Biochemist: Our target is a Roadblock/LC7 domain-containing protein from Aliiruegeria, possibly just one domain of it. The site spans a strand and the neighbouring helices and loops.

The target sequence is: MSIVEQLNRLYREIPGCLAVVFGDMQTKTVFRSFAKDNLCQEDHDRLLEMAALWLTPPAENSSDHPAGLNLPMQVSLQGRRSIRVFARLLPEASDVLCILAVAEAPLADLHRSIRAMVMADD

The starting minibinder, 85 residues long, is: SSIKVVLKEKFGGGEALIVRAEGESPEEVRELLLKLAKEVKNPYIKERLENLADLVKEEESDKLKVEIIFKNGSEEEIKISASSQ

In silico complex, binder last:
Amino acid sequence: MSIVEQLNRLYREIPGCLAVVFGDMQTKTVFRSFAKDNLCQEDHDRLLEMAALWLTPPAENSSDHPAGLNLPMQVSLQGRRSIRVFARLLPEASDVLCILAVAEAPLADLHRSIRAMVMADD
Amino acid sequence: SSIKVVLKEKFGGGEALIVRAEGESPEEVRELLLKLAKEVKNPYIKERLENLADLVKEEESDKLKVEIIFKNGSEEEIKISASSQ
């Protein structure tokens, strides 16, 4: 199953899913996205910007940081309005999966679906 | 409010440190993450938790749950997680 097919599956099968964005955090380039019609290109770009902030947070001594080690692999935020999940597919990659869902979405199903996709590439 | 630290084997071919923090406000979640950071021996993980705690306080939600997964965190594991669960 191709990455595009896997992204589409996430979008369709996760209850309450609003967007699935796959892109590069470093260049802030969207490679593929699936989203509800009311989300614009700026919304997709903002998800990538958030992914960079959450997965590679700045540190005062970050120039000495080992590449990829001890960086977050995945961050999820469940707030009043939405759930946002940001996940690397590989430990040192700048490629990121971003998922936006309604706040009531089942977080366990979200995590299971993401893990299945990541584990499939092992 | 609660914080939970879980160590798991074989996450993407290695061991992972999973931090879950839930609070009634972003400030409460920030305080939980900073409290955990004080117990972490690995200076890089400690710094990441402190930076993530600062990002959390910018969230506009009332109730907030955050989950963070660190790859290859086993050698820098948090000692209190084994004794405080």

How do they meet?

Structural biologist: Every structure and binding outcome here comes from computation rather than experiment. The binder's fourth strand pairs with the target strand from M73 to Q78, while its second helix lies against target L53, W54 and P57. Residues are the binder's unless we assign them to the target, and each variant is compared with the parent sequence, the best design so far.

Biochemist: Loop residue D62 grazes target R80, and strand residue I68 rests on target V75. Does D62Y+I68D favour or disfavour binding?

Structural biologist: It strongly disfavours predicted binding. No reliable bound arrangement emerges. Putting a charge against hydrophobic target V75 is a plausible cause, though the two replacements cannot be separated.

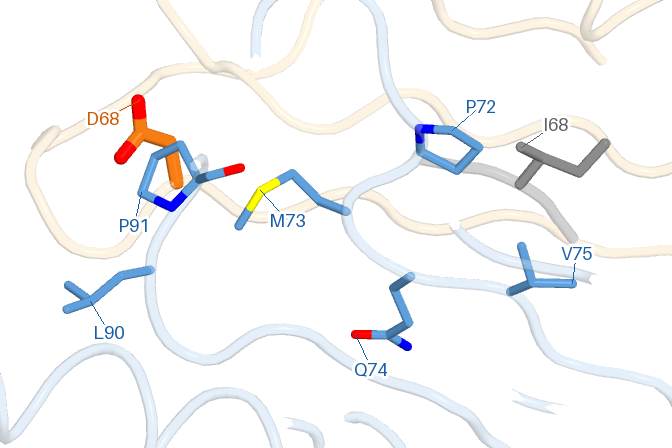
I68D laid onto the parent's pose near target M73 and V75, with the old side chain gray, the new one orange and target residues blue. In every panel, a dashed line is a polar contact in that particular model; only those that persist from model to model count as bonds in the text.

Biochemist: F11, on the second strand, just reaches target M73, which K71 contacts from the fourth. Would F11Y+K71L make a poorer binder?

Structural biologist: No, a better one by prediction, and both replacements enter the parent sequence. Y11 lies against target M73 and R115 and hydrogen-bonds to target Q74, while L71 meets target M73 and P91. N51 leaves target P57. The added hydroxyl, the more hydrophobic leucine or both may help.

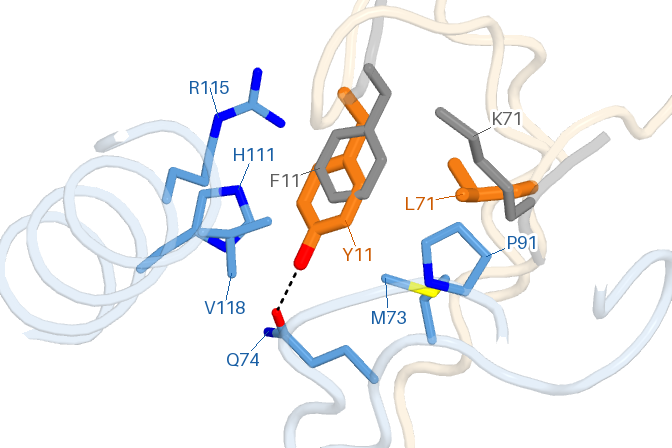
F11Y+K71L with target M73, Q74, P91 and R115.

Biochemist: V56, in the second helix, touches target W54. Your verdict on V56I: tighter, looser or the same?

Structural biologist: About the same, as modelled, so valine stays. Isoleucine meets the same ring, and its extra carbon apparently adds little.

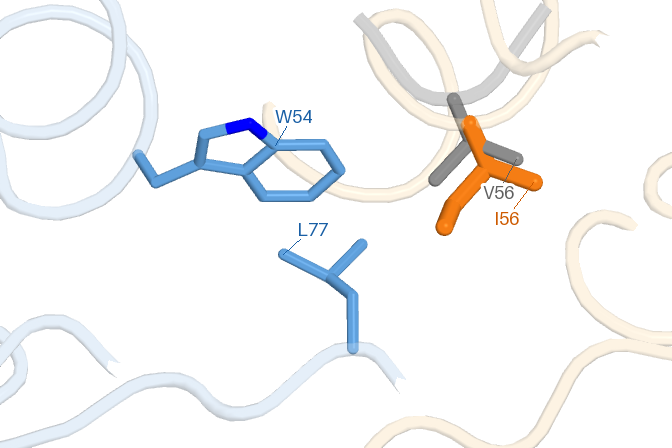
V56I beside target W54 and L77.

Biochemist: Helix residue L55 contacts target L53 and W54. I69 pairs with the backbone of target M73 and Q74 and leans on the latter. Does L55I+I69A strengthen the hold?

Structural biologist: No, predicted binding gets weaker. I55 keeps its partners, but A69 retains only the backbone pairing, and N42 loses its hydrogen bond to target N70. Lost packing against target Q74 could be responsible, as could isoleucine's branching close to the helix backbone.

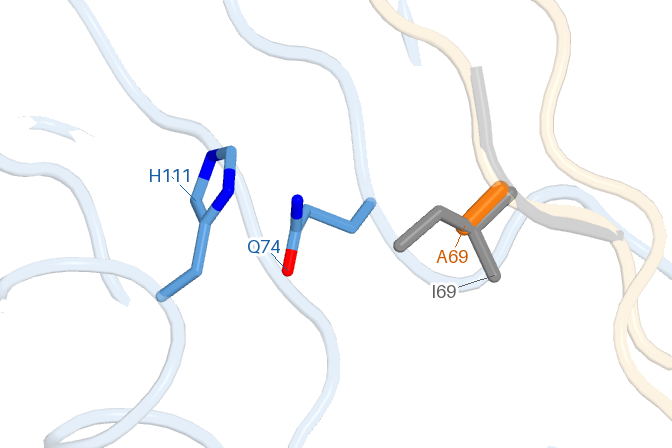
I69A near target Q74 and H111.

Biochemist: K8R+I69V revisits that strand position and changes a loop lysine near the like-charged target R115. Is that favourable or unfavourable?

Structural biologist: Neither, in the predictions. R8 has no steady contact, while V69 preserves both the pairing and the packing against target Q74. A smaller branched side chain seems sufficient there.

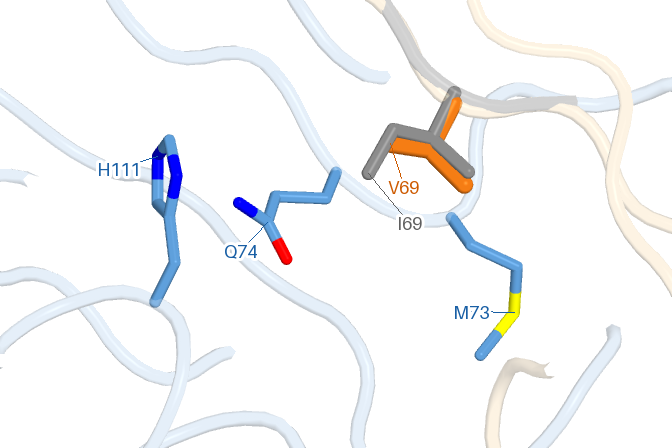
I69V with target M73, Q74 and H111.

Biochemist: Loop residue N42 hydrogen-bonds to target N70, and V56 meets target W54. Suppose N42S+V56W were present. Would binding be poorer?

Structural biologist: Yes, it is predicted to be. S42 hardly reaches target N70. W56 contacts target W54 and L77, but S61 loses its hydrogen bond to the target R80 backbone. Either the shortened loop residue or crowding by tryptophan might explain it.

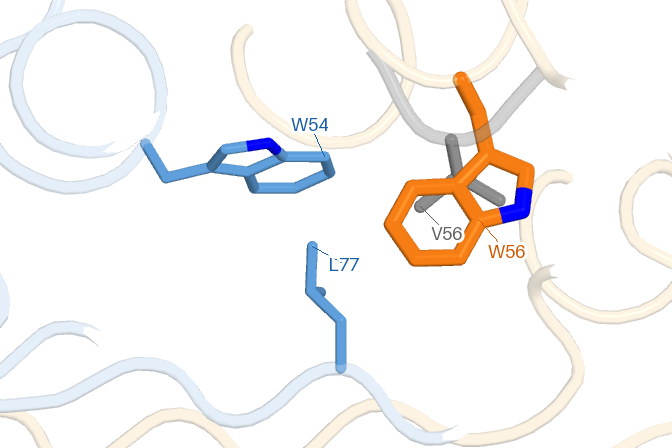
V56W beside target W54 and L77.

Biochemist: K10, on the second strand, brushes target R115. Is K10Y tighter, looser or the same?

Structural biologist: The same, by computation. Y10 settles against target R115, and Y11 gains target V118, yet these added contacts bring no evident benefit.

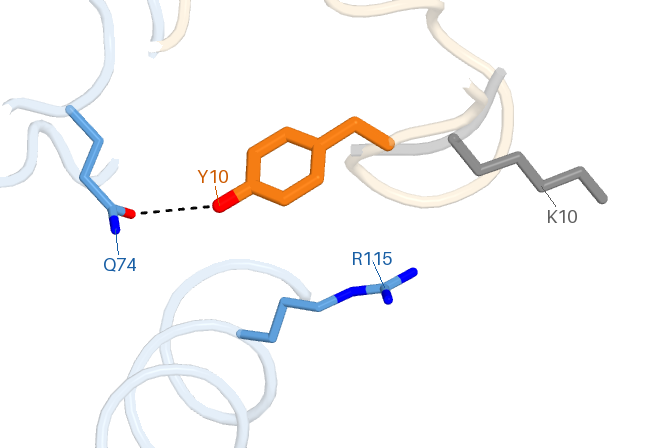
K10Y near target Q74 and R115.

Biochemist: Loop residue K63 skims target Q78, G79 and R80, while E67 pairs with target S76. Does K63Q+E67D strengthen binding?

Structural biologist: No, predicted binding stays roughly where it was. Q63 remains peripheral, and D67 keeps the pairing while touching target H111. Backbone hydrogen bonds need no long side chain, which probably explains the tolerance.

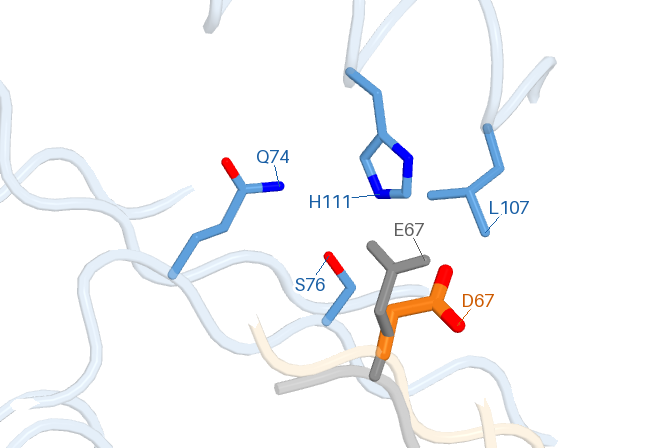
E67D with target S76 and H111.

Biochemist: Next to K63, strand residue L64 lightly touches target L77, Q78 and G79. Does K63H+L64T favour or disfavour binding?

Structural biologist: It disfavours binding in the model. H63 reaches target L77 and T64 pairs with the target Q78 backbone, but E59 loses target L77 and its salt bridge to target R84. N42's hydrogen bond also goes. The losses may outweigh the gains.

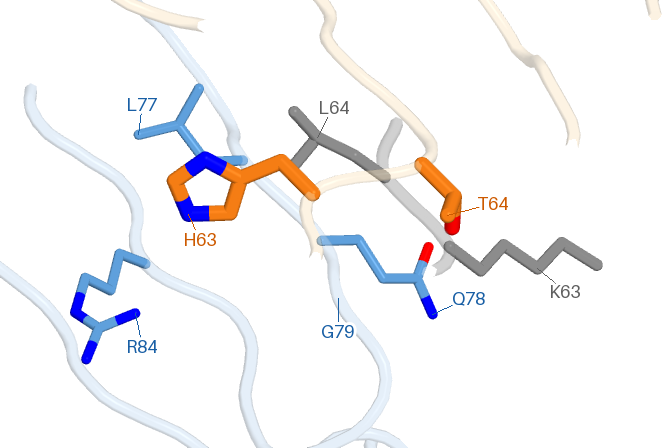
K63H+L64T near target L77, Q78 and R84, with the old binder laid onto the new pose.

Biochemist: Take L55, against target L53 and W54, and L64, at the fringe of the target strand. Would L55W+L64W make a poorer binder?

Structural biologist: Yes, a far poorer one is predicted. W55 keeps the same partners and W64 remains marginal. E9 gains a salt bridge to target R115, while N42 and E59 lose target N70 and L77 respectively. The bulky rings may disturb the fit, but the contacts hardly explain so large a drop.

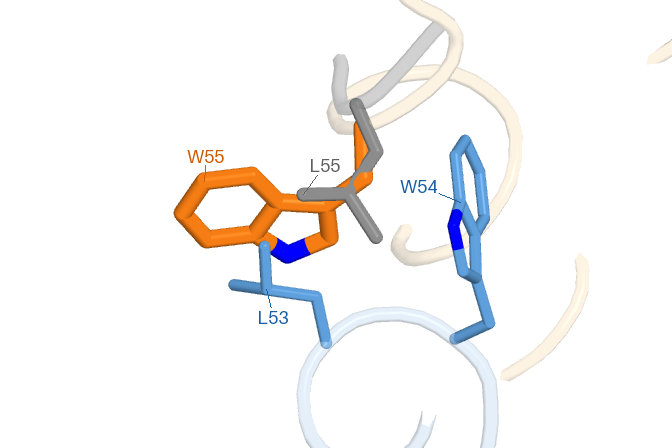
L55W beside target L53 and W54.

Biochemist: Back to K10 and its glancing contact with target R115. What is the verdict on K10R?

Structural biologist: Much the same predicted binding. R10 lies against target R115, where repulsion between positive charges may offset the added contact.

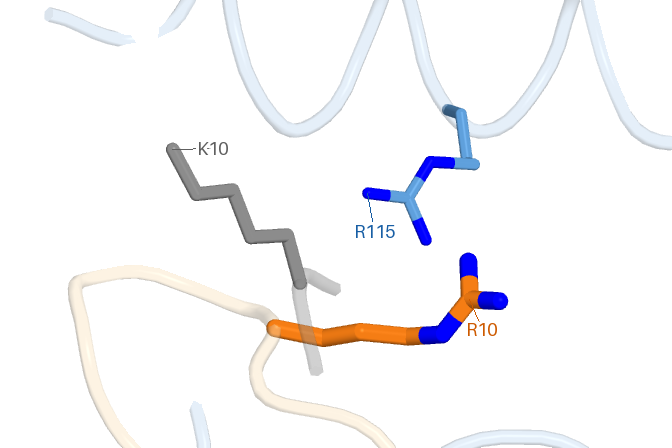
K10R with target R115.

Biochemist: Helix residue I45 rests on target N70. Does I45L strengthen the hold?

Structural biologist: No, the computed hold is about unchanged. Leucine meets the same residue and seems an adequate substitute, even though N42's hydrogen bond and E59's contact with target L77 disappear.

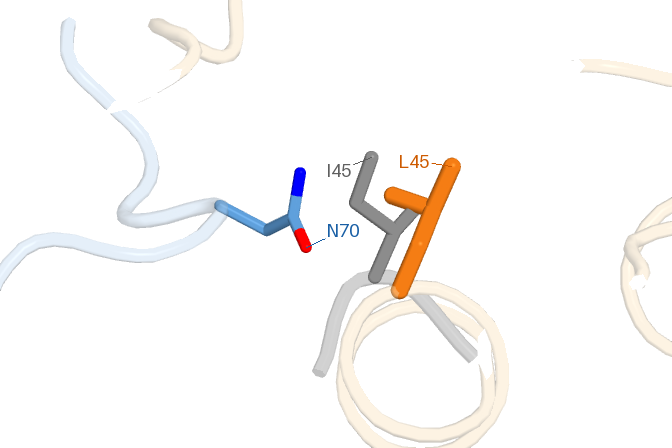
I45L beside target N70.

Biochemist: In the parent sequence, helix residue R48 touches target P72. Does R48N help or hinder binding?

Structural biologist: It is predicted to do neither. N48 still reaches that proline, and N51 picks up target P58. Arginine's length and charge appear dispensable in this setting.

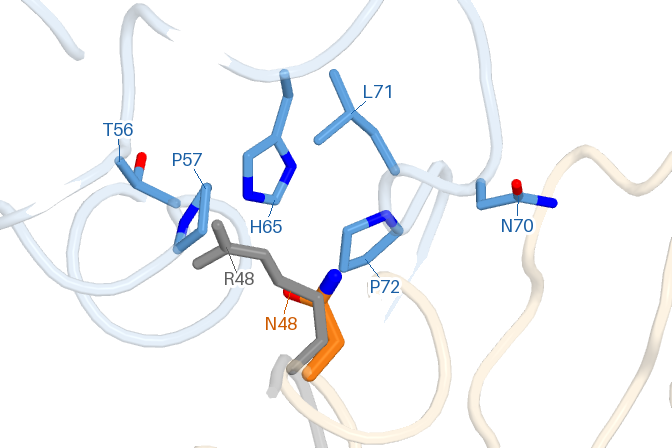
R48N among target T56, P57 and P72.

Biochemist: Suppose L55A trimmed the leucine facing target L53 and W54. Would the binder be poorer?

Structural biologist: No, it is expected to be about as good as before. Alanine still touches both, and E59 gains contact with target W54, although N42 and S61 lose hydrogen bonds. A large side chain seems unnecessary here.

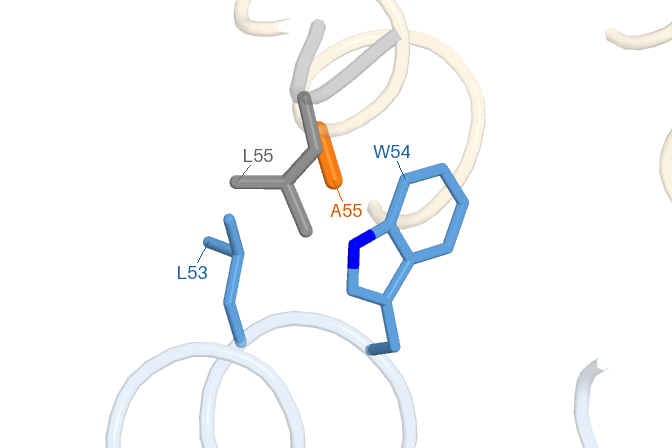
L55A with target L53 and W54.

Biochemist: L64 only grazes target L77 through G79, and E67 pairs with target S76. Is L64Y+E67Y tighter, looser or the same?

Structural biologist: Much looser, as predicted. Y64 touches target G79 and hydrogen-bonds to target R84. Y67 keeps the pairing and contacts target S76, L107 and H111. However, the binder shifts, separating R48 from target P72 and E59 from target L77. Accommodating the rings may compromise the wider fit.

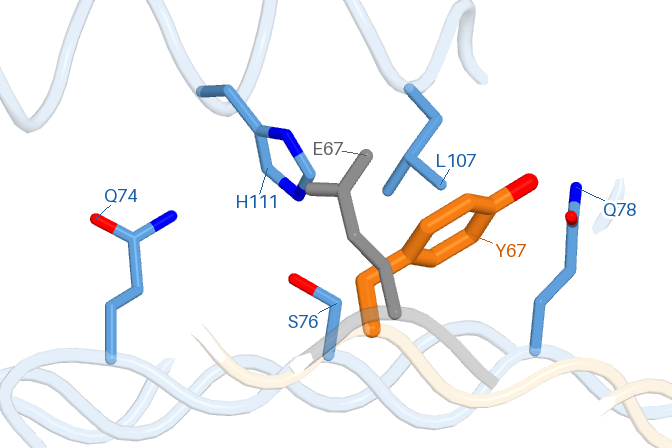
E67Y near target S76, L107 and H111.

Biochemist: Loop residue E59 touches target L77 and forms the salt bridge to target R84, while strand residue F70 covers target P72. Does E59N+F70N strengthen binding?

Structural biologist: No, predicted binding gets far weaker, with no trustworthy placement of the binder. Removing the charge, the aromatic contact with proline or both could be the cause.

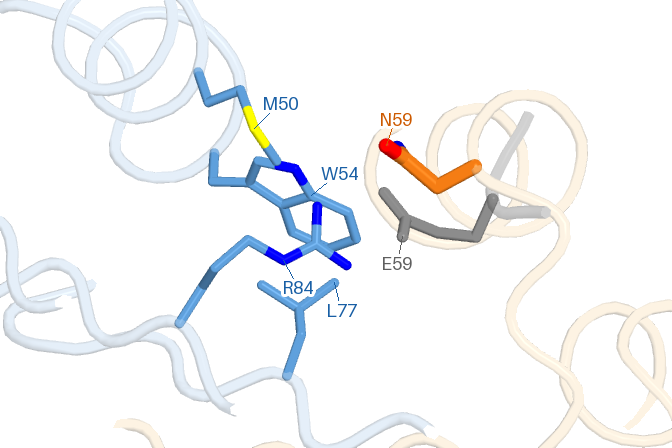
E59N laid onto the parent's pose near target W54, L77 and R84.

Biochemist: Helix residue L52 lies against target W54. Does L52Y favour or disfavour binding?

Structural biologist: It favours predicted binding and joins the parent sequence. Y52 keeps that contact and hydrogen-bonds to the target W54 backbone. R48 now bonds to the target T56 backbone, V66 meets target W54, and binder L71 pairs with target L71, although E59 leaves target L77. Tyrosine probably suits this spot by offering a ring for packing and a hydroxyl for the backbone.

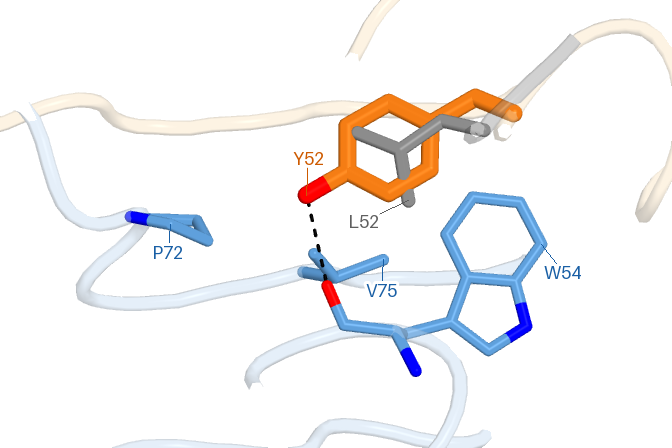
L52Y with target W54, P72 and V75.

Biochemist: E67 pairs with target S76, and loop residue E77 scarcely reaches target N70. Would E67K+E77D make a poorer binder?

Structural biologist: Yes, far poorer in the predictions. K67 keeps its pairing and D77 has no stable contact, but the binder shifts. Y11 and Y52 lose their hydrogen bonds, and Y44 leaves target H65. Charge reversal at 67 might drive the movement, though E77D could contribute.

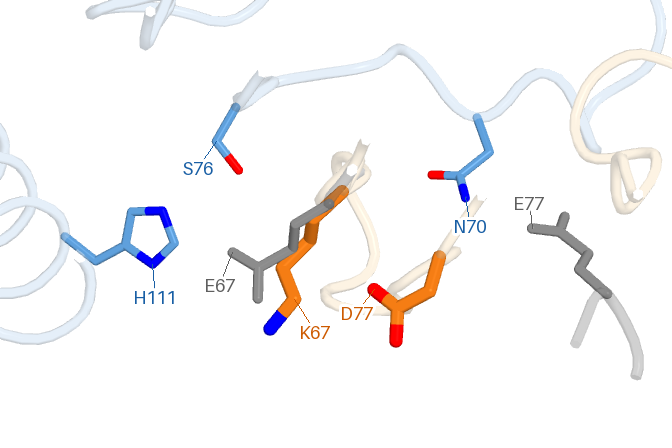
E67K+E77D near target N70, S76 and H111.

Biochemist: Which design comes out best overall?

Structural biologist: The one carrying F11Y+L52Y+K71L, which has a confidently modelled interface and is predicted to bind better than the start.

Its sequence is: SSIKVVLKEKYGGGEALIVRAEGESPEEVRELLLKLAKEVKNPYIKERLENYADLVKEEESDKLKVEIIFLNGSEEEIKISASSQ

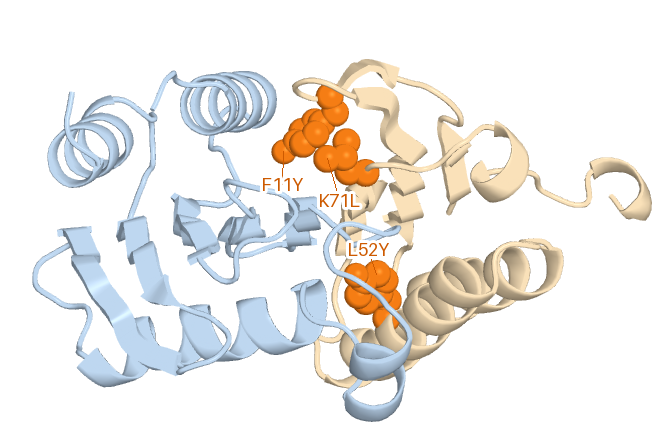
The whole final complex, with the target pale blue, the binder pale orange and the side chains of F11Y+L52Y+K71L as orange spheres.

Biochemist: So what does this target want from a binder?

Structural biologist: The predictions favour a strand whose backbone pairs with the target through positions 65, 67, 69 and 71. Hydrophobic side chains accompany it: V66 against target W54 and L77, I68 against target V75, isoleucine or valine at 69 against target Q74, and F70 against target P72.

They also favour tyrosines that both pack and hydrogen-bond. Y52 does this at target W54, flanked by modestly sized nonpolar residues at 55 and 56. Y11 does it around target M73 and Q74, though its benefit is seen only together with L71. Acidic E59 and D62 complement target R84 and R80.

Positions 10, 45 and 48 tolerate the replacements tried, without predicted gain. The changes to avoid are polar residues at 68 or 70, loss of the charge at 59, alanine at 69, tryptophan at 55 or 56, replacement of L64, and tyrosine or lysine at 67, although each warning rests on paired replacements. Extra contacts alone are not enough: the predictions favour those that leave the strand and helix seated together.